# Nanobody design against Yersinia tail assembly chaperone gp38

Target, Yersinia tail assembly chaperone gp38 (possibly one domain of it): MVYYSATLNGFIPAEWRFDGTYNINTWPGDAVLLSDKESDKYWKVTPAGGKVLGSVSGRPAWVDIPPITIDELIYCAVQNKRVRKEVADSEIDWRQDAVDAEEASKKEISELAAWKKYRVALMRIDISKAPDINWPESPNVA

Starting nanobody (both chains numbered sequentially): QVQLVETGGGLVQPGGSLRLSCTASGFIFEHFEMTWYRQAPGKQRELVAVIFSPDDPTNYTDSVRGRFTISRDNTKNMVYLQMNSLKPEDTAVYYCNVGSTLSWGQGTQVTVSS

All structures and effects on binding described here came from computational prediction, and none was measured.

Step 1. In CDR3, Gly99 was mutated to Asn and Thr101 to Val. The Gly99 backbone had hydrogen-bonded to target Asn9, while Thr101 had only grazed Asn9 and Val52. The predicted binding outlook was neutral, and the starting design stayed as the current lead. Asn99 bonded to the Asn9 backbone and Val101 rested against Asn9 and Val52, but contacts lost with target Trp16 and Val141 may have offset this.

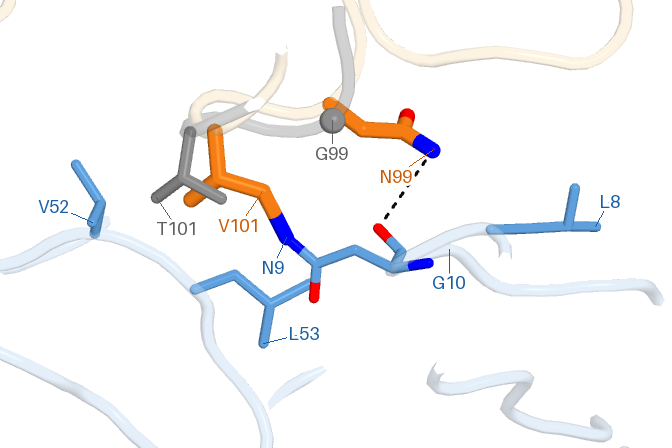
Gly99 to Asn and Thr101 to Val near target Asn9 and Val52, with old side chains gray, new ones orange and target residues blue. Throughout, dashed lines are the polar contacts of just the one model drawn; some don't hold up in repeat predictions, and the text doesn't count them.

Step 2. Phe32 in CDR1 was changed to Leu, and Leu102 in CDR3 to Asp. Phe32 had lain against target Leu8 and Gly10, and Leu102 had brushed Asn9. After these mutations, the predicted affinity was lower, and both were dropped. The complex could not be modelled reliably, leaving it unclear whether the smaller side chain or the new charge was responsible.

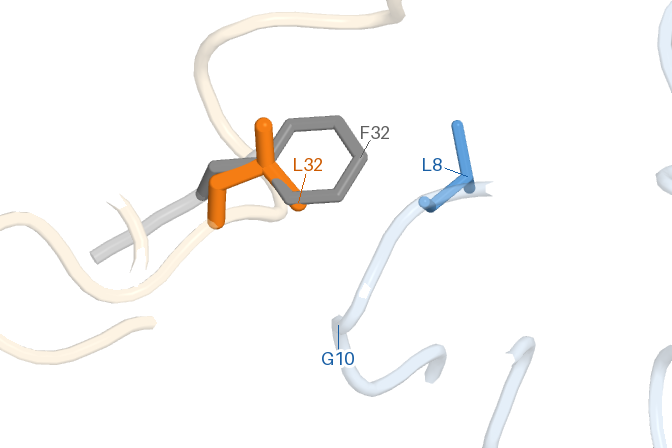
Phe32 to Leu beside target Leu8 and Gly10.

Step 3. Pro54 in CDR2 was mutated to Gly. The proline had touched target Pro13, Trp16 and Lys44, with a backbone hydrogen bond to Lys44. Taken alone, this variant was predicted to bind less tightly than the current lead and was set aside. No dependable binding mode emerged. Glycine may have loosened the loop while removing its nonpolar contact surface.

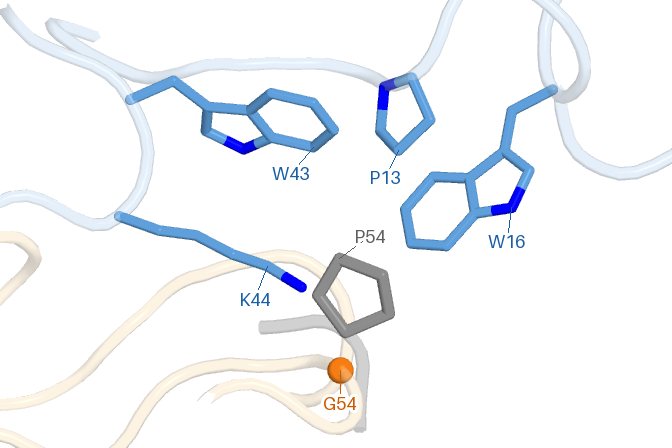
Pro54 to Gly, laid onto the earlier pose, near target Pro13, Trp16 and Lys44.

Step 4. Ser53 in CDR2 was changed to Lys, and Thr101 to Gln. Ser53 had only skimmed target Trp16, Trp43 and Lys44, and Thr101 had skimmed Asn9 and Val52. The predicted outlook was positive, and this pair became the current lead. Lys53 lay against Trp16, while Gln101 made only faint contact with Asn9. A long, positively charged side chain suits a tryptophan ring and may have outweighed a few contacts lost elsewhere, though neither mutation was tested separately.

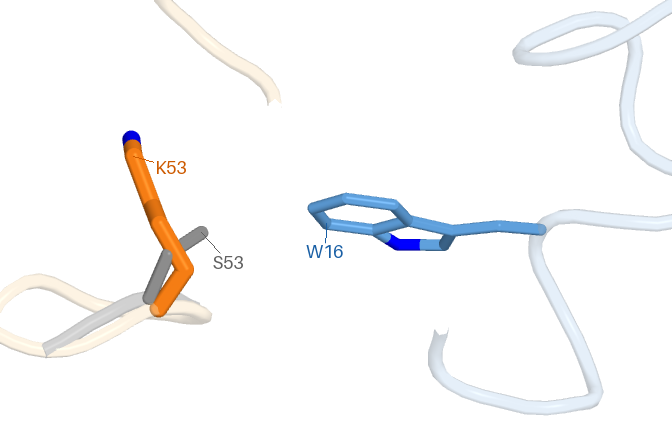
Ser53 to Lys beside target Trp16.

Step 5. Lys53 was returned to Ser, and Pro54 was changed to Asp. Lys53 had rested on target Trp16, and Pro54 on Pro13 and Lys44. Afterwards the predicted affinity was much lower, so the lead was retained. Asp54 formed a salt bridge with Lys44, but Ser53 had no stable partner. The new charge pair apparently did not make up for what the two old side chains had provided.

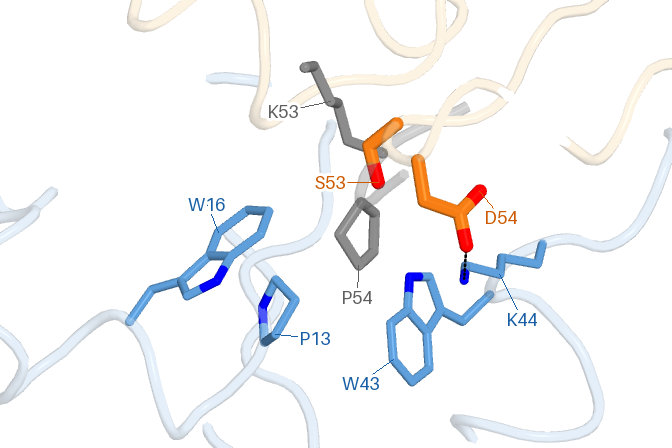
Lys53 to Ser and Pro54 to Asp near target Trp16 and Lys44.

Step 6. Gly99 was mutated to Tyr, and Gln101 to Gly. In the current lead, Gly99 had no consistent target contact and Gln101 just reached target Asn9. The variant was expected to bind far less tightly and was discarded. Its placement on the target was uncertain. A bulky ring and a new flexible point might have reshaped the short CDR3.

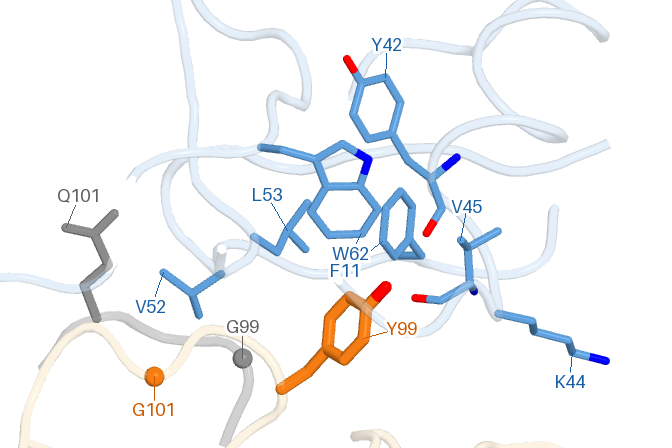
Gly99 to Tyr and Gln101 to Gly, laid onto the earlier pose, with target Phe11, Val45 and Leu53.

Step 7. In CDR2, Pro54 was changed to Val and Asn59 to Asp. Pro54 had contacted target Pro13 and Lys44, and Asn59 had hydrogen-bonded to Thr46. The predicted outlook was strongly negative, and neither mutation was kept. No reliable complex was obtained. Valine lacks proline's backbone constraint and aspartate lacks asparagine's hydrogen-bond donor, so either could have mattered.

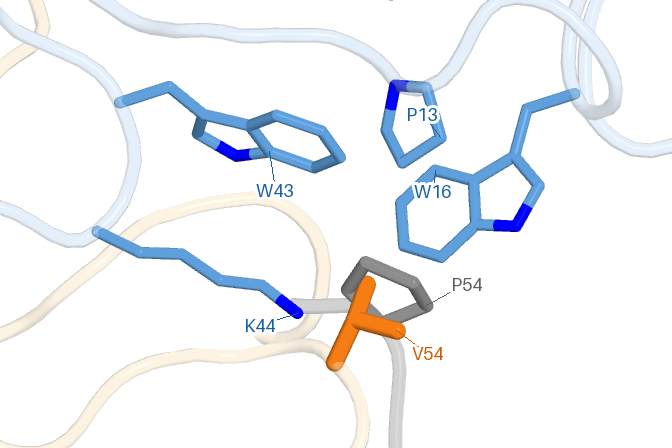
Pro54 to Val near target Pro13 and Lys44.

Step 8. His31 in CDR1 was mutated to Met, along with Asn59 to Asp. His31 had sat against target Trp16, Thr21 and Tyr22 and hydrogen-bonded to Tyr22, while Asn59 had bonded to Thr46. With these mutations, the computed affinity fell sharply, and the lead stood. The binding mode was unresolved. Methionine offers neither histidine's ring nor its polar nitrogens, but Asp59, shared with step 7, was an equally plausible cause.

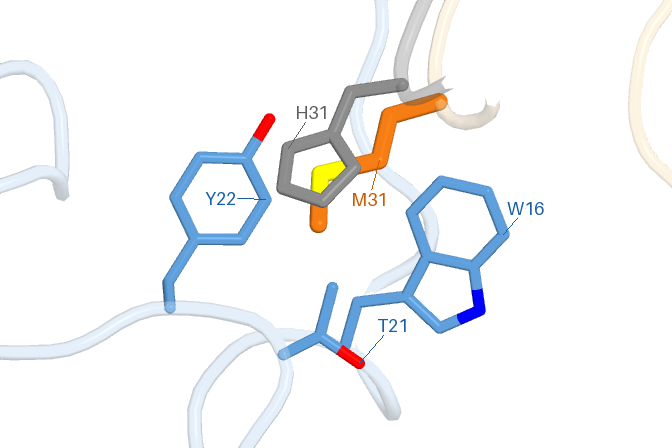
His31 to Met near target Trp16, Thr21 and Tyr22.

Step 9. Pro54, which lay against target Pro13 and Lys44, was changed to Asp with Lys53 left in place. On its own, this variant was predicted to bind far less tightly and was rejected. It could not be positioned reliably. Losing Lys53 was therefore not needed to explain step 5, since the loop as it then stood seemed to tolerate Asp54 poorly.

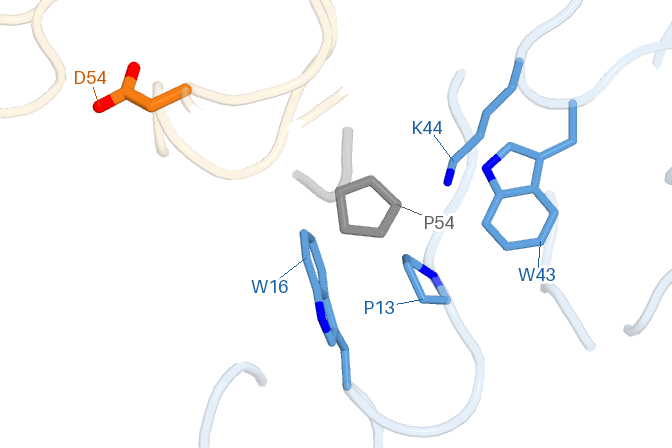
Pro54 to Asp, laid onto the earlier pose, near target Pro13 and Lys44.

Step 10. Ser100 in CDR3, which had only grazed target Leu8 and Asn9, was mutated to Phe. The predicted outlook was positive, and Phe100 joined the current lead. The ring settled against target Pro47 and Leu53, probably covering nonpolar surface that serine could not reach. The binder's framework contacts also shifted, with gains at target Cys76, Asn80 and Arg84 and losses at Thr46 and Tyr75.

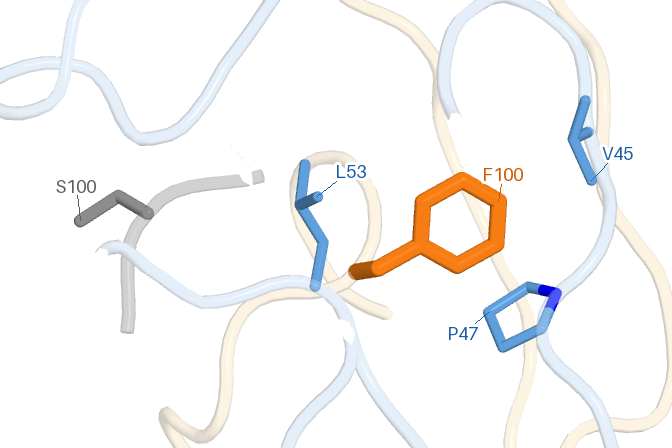
Ser100 to Phe near target Val45, Pro47 and Leu53, with the old binder laid onto the new pose.

Step 11. Phe32 was changed to Leu, and Phe52 in CDR2 to His. Phe32 had touched target Leu8, and Phe52 had covered Lys44 and Val45. After this pair, the predicted affinity was much lower, and both were abandoned. Leu32 still reached Leu8, while His52 kept only Lys44. The smaller, more polar ring may have covered this site poorly, although Leu32 could have contributed.

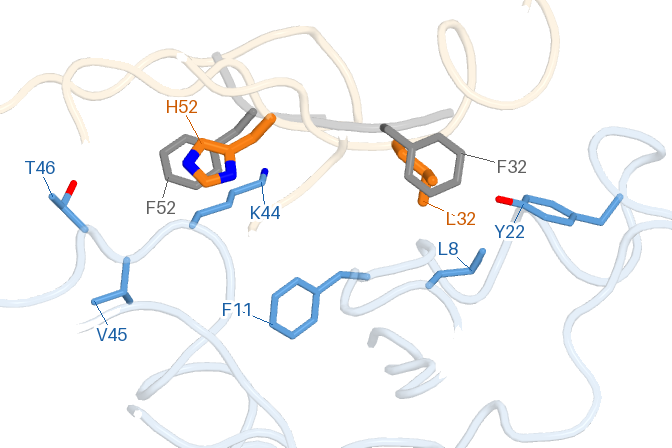
Phe32 to Leu and Phe52 to His near target Leu8, Lys44 and Val45.

Step 12. Phe52, lying against target Lys44 and Val45, was mutated to Gln. Taken alone, the variant was expected to bind far less tightly, so Phe52 stayed. No convincing complex was found. This single change suggested that a flexible polar side chain could not replace a broad ring against the hydrocarbon part of Lys44.

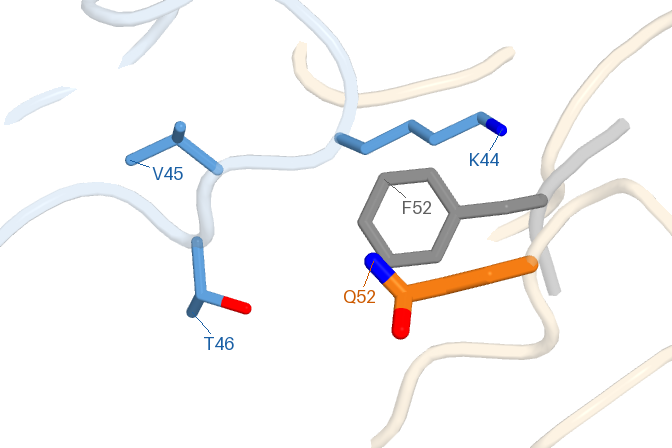
Phe52 to Gln near target Lys44, Val45 and Thr46.

Step 13. His31 was changed to Ile, and Gln101 to His. His31 had contacted target Thr21 and Tyr22, hydrogen-bonding to the latter, and Gln101 had by then gained a bond to the Leu8 backbone. The predicted outlook was strongly negative, and the lead was unchanged. The pose was uncertain, but both hydrogen bonds were plausibly at risk, especially as isoleucine's side chain cannot form one.

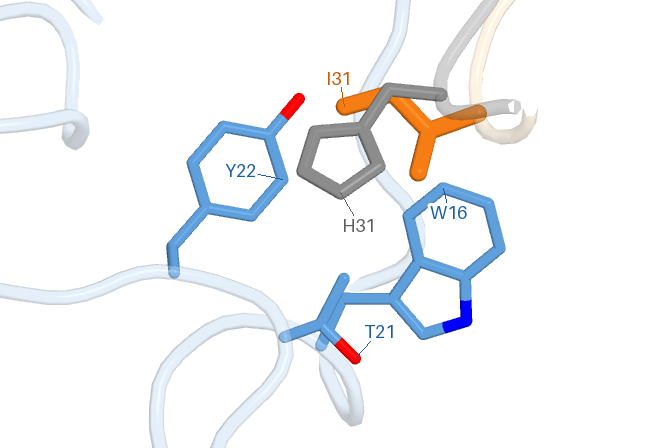
His31 to Ile, laid onto the earlier pose, near target Trp16, Thr21 and Tyr22.

Step 14. His31 and Pro54 were both mutated to Ile. His31 had engaged target Thr21 and Tyr22, while Pro54 had touched Pro13 and made a backbone bond to Lys44. Afterwards the computed affinity was much lower, and the pair was dropped. Again no trustworthy pose emerged. Nonpolar bulk apparently could not stand in for histidine's hydrogen bond, proline's shape, or both.

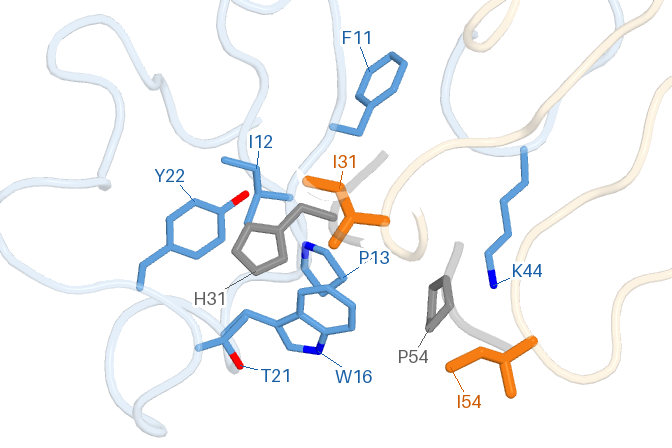
His31 to Ile and Pro54 to Ile near target Pro13, Tyr22 and Lys44.

Step 15. Phe32 was changed to Gly, and Phe52 to Tyr. They had rested on target Leu8 and on Lys44 and Val45, respectively. This variant was predicted to bind about as tightly as the current lead and did not replace it. Gly32 had no lasting contact, Tyr52 lay on Lys44, and binder Glu33 newly touched target Phe11 and bonded to its backbone. Keeping a large ring at 52 and gaining the Glu33 contacts may have balanced the losses, which included target Pro47 and Ile68.

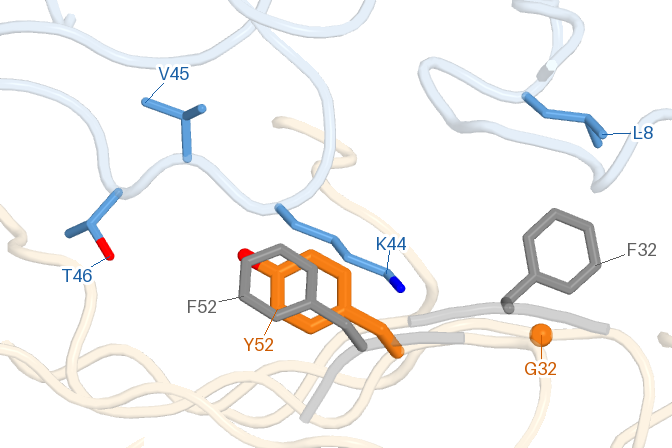
Phe32 to Gly and Phe52 to Tyr near target Leu8, Lys44 and Val45.

Step 16. Phe32 was mutated to Ile, and Phe100 to Leu. Phe32 had touched target Leu8, and Phe100 had spanned Pro47 and Leu53. The predicted outlook was strongly negative, and both phenylalanines were retained. Ile32 kept Leu8, but Leu100 reached only Leu53, and the binder lost contacts with Arg84 and the Leu8 and Asn80 backbones. Leucine may have been too small at 100, though a branched residue at 32 could also have been responsible.

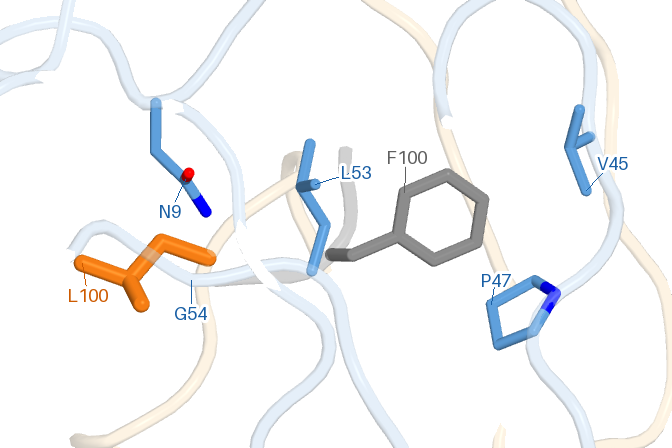
Phe100 to Leu near target Val45, Pro47 and Leu53.

Step 17. Phe52 was changed to Trp, and Pro54 to Asp. Phe52 had lain on target Lys44 and Val45, and Pro54 on Pro13 and Lys44, with a backbone bond to Lys44. After these mutations, the predicted affinity was higher, and the variant became the current lead. Trp52 rested on Lys44, and both Asp54 and binder Asp56 formed salt bridges to it. Lys53 gained a bond to the target Phe11 backbone, while Asn59 lost its bond to Thr46. Given steps 5 and 9, Asp54 seemed to depend on context, perhaps on Trp52 or Phe100 repositioning the binder.

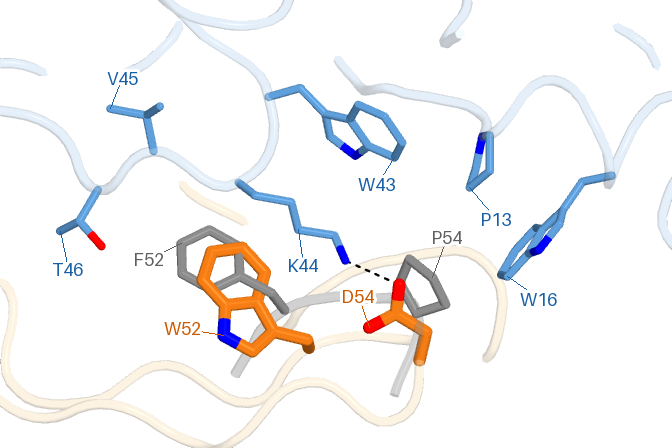
Phe52 to Trp and Pro54 to Asp near target Pro13, Lys44 and Val45.

Step 18. Asp56 in CDR2 was mutated to Gly, and Phe100 to Tyr. Asp56 had formed a salt bridge with target Lys44, while Phe100 had touched Thr46 and Pro47 and bonded backbone to backbone with Leu53. The variant was expected to bind far less tightly and was not kept. Gly56 made no stable contact, and Tyr100 held Pro47 and the Leu53 bond but lost Thr46. Binder Lys53 also lost its bond to Phe11. The missing salt bridge was a likely cause, though the added hydroxyl could not be excluded.

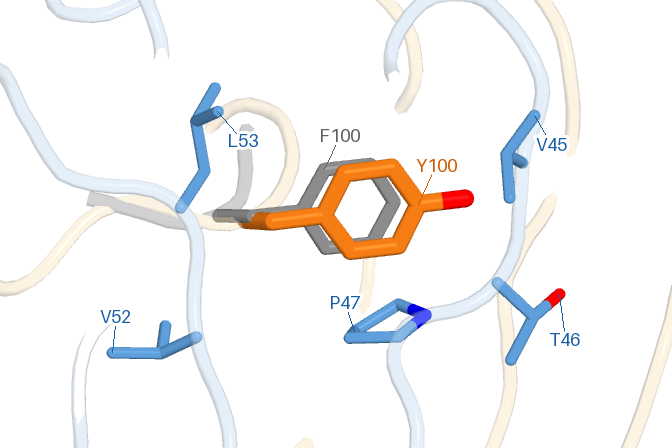
Phe100 to Tyr near target Thr46, Pro47 and Leu53.

The best design overall came from step 17 and carried Phe52 to Trp, Ser53 to Lys, Pro54 to Asp, Ser100 to Phe and Thr101 to Gln. It was predicted to bind far better than the starting design, with moderate confidence in the modelled interface.

Final nanobody: QVQLVETGGGLVQPGGSLRLSCTASGFIFEHFEMTWYRQAPGKQRELVAVIWKDDDPTNYTDSVRGRFTISRDNTKNMVYLQMNSLKPEDTAVYYCNVGFQLSWGQGTQVTVSS

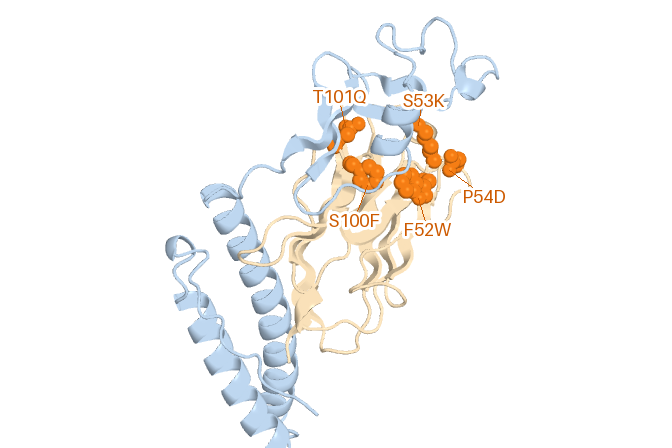
The whole final complex, with the target pale blue, the binder pale orange and side chains that differ from the start as orange spheres.

For this target, the predictions favored surrounding target Lys44 with a large aromatic ring at binder position 52 and acidic side chains at 54 and 56. They also favored Phe100 on the nonpolar surface around target Pro47 and Leu53, the only gain traced to a single mutation. The best design placed Lys53 on target Trp16, bonded His31 to Tyr22, and bonded Gln101 to the Leu8 and Asn9 backbone. Framework contacts, including binder Arg45 with target Glu72, Gln106 with Tyr75 and Thr111 with Asn80, extended the interface, but these residues were never varied.

The predictions disfavored Gln at 52 and replacing Pro54 in isolation, with Asp succeeding there only alongside Trp52 and Phe100. His52, Met or Ile at 31, Leu or Ile at 32, Gly56, Asp59, Tyr99, Leu or Tyr at 100, Gly or His at 101, and Asp102 all appeared in variants predicted to bind more weakly. Each was tested only within a pair, so the case against any one of them remained tentative.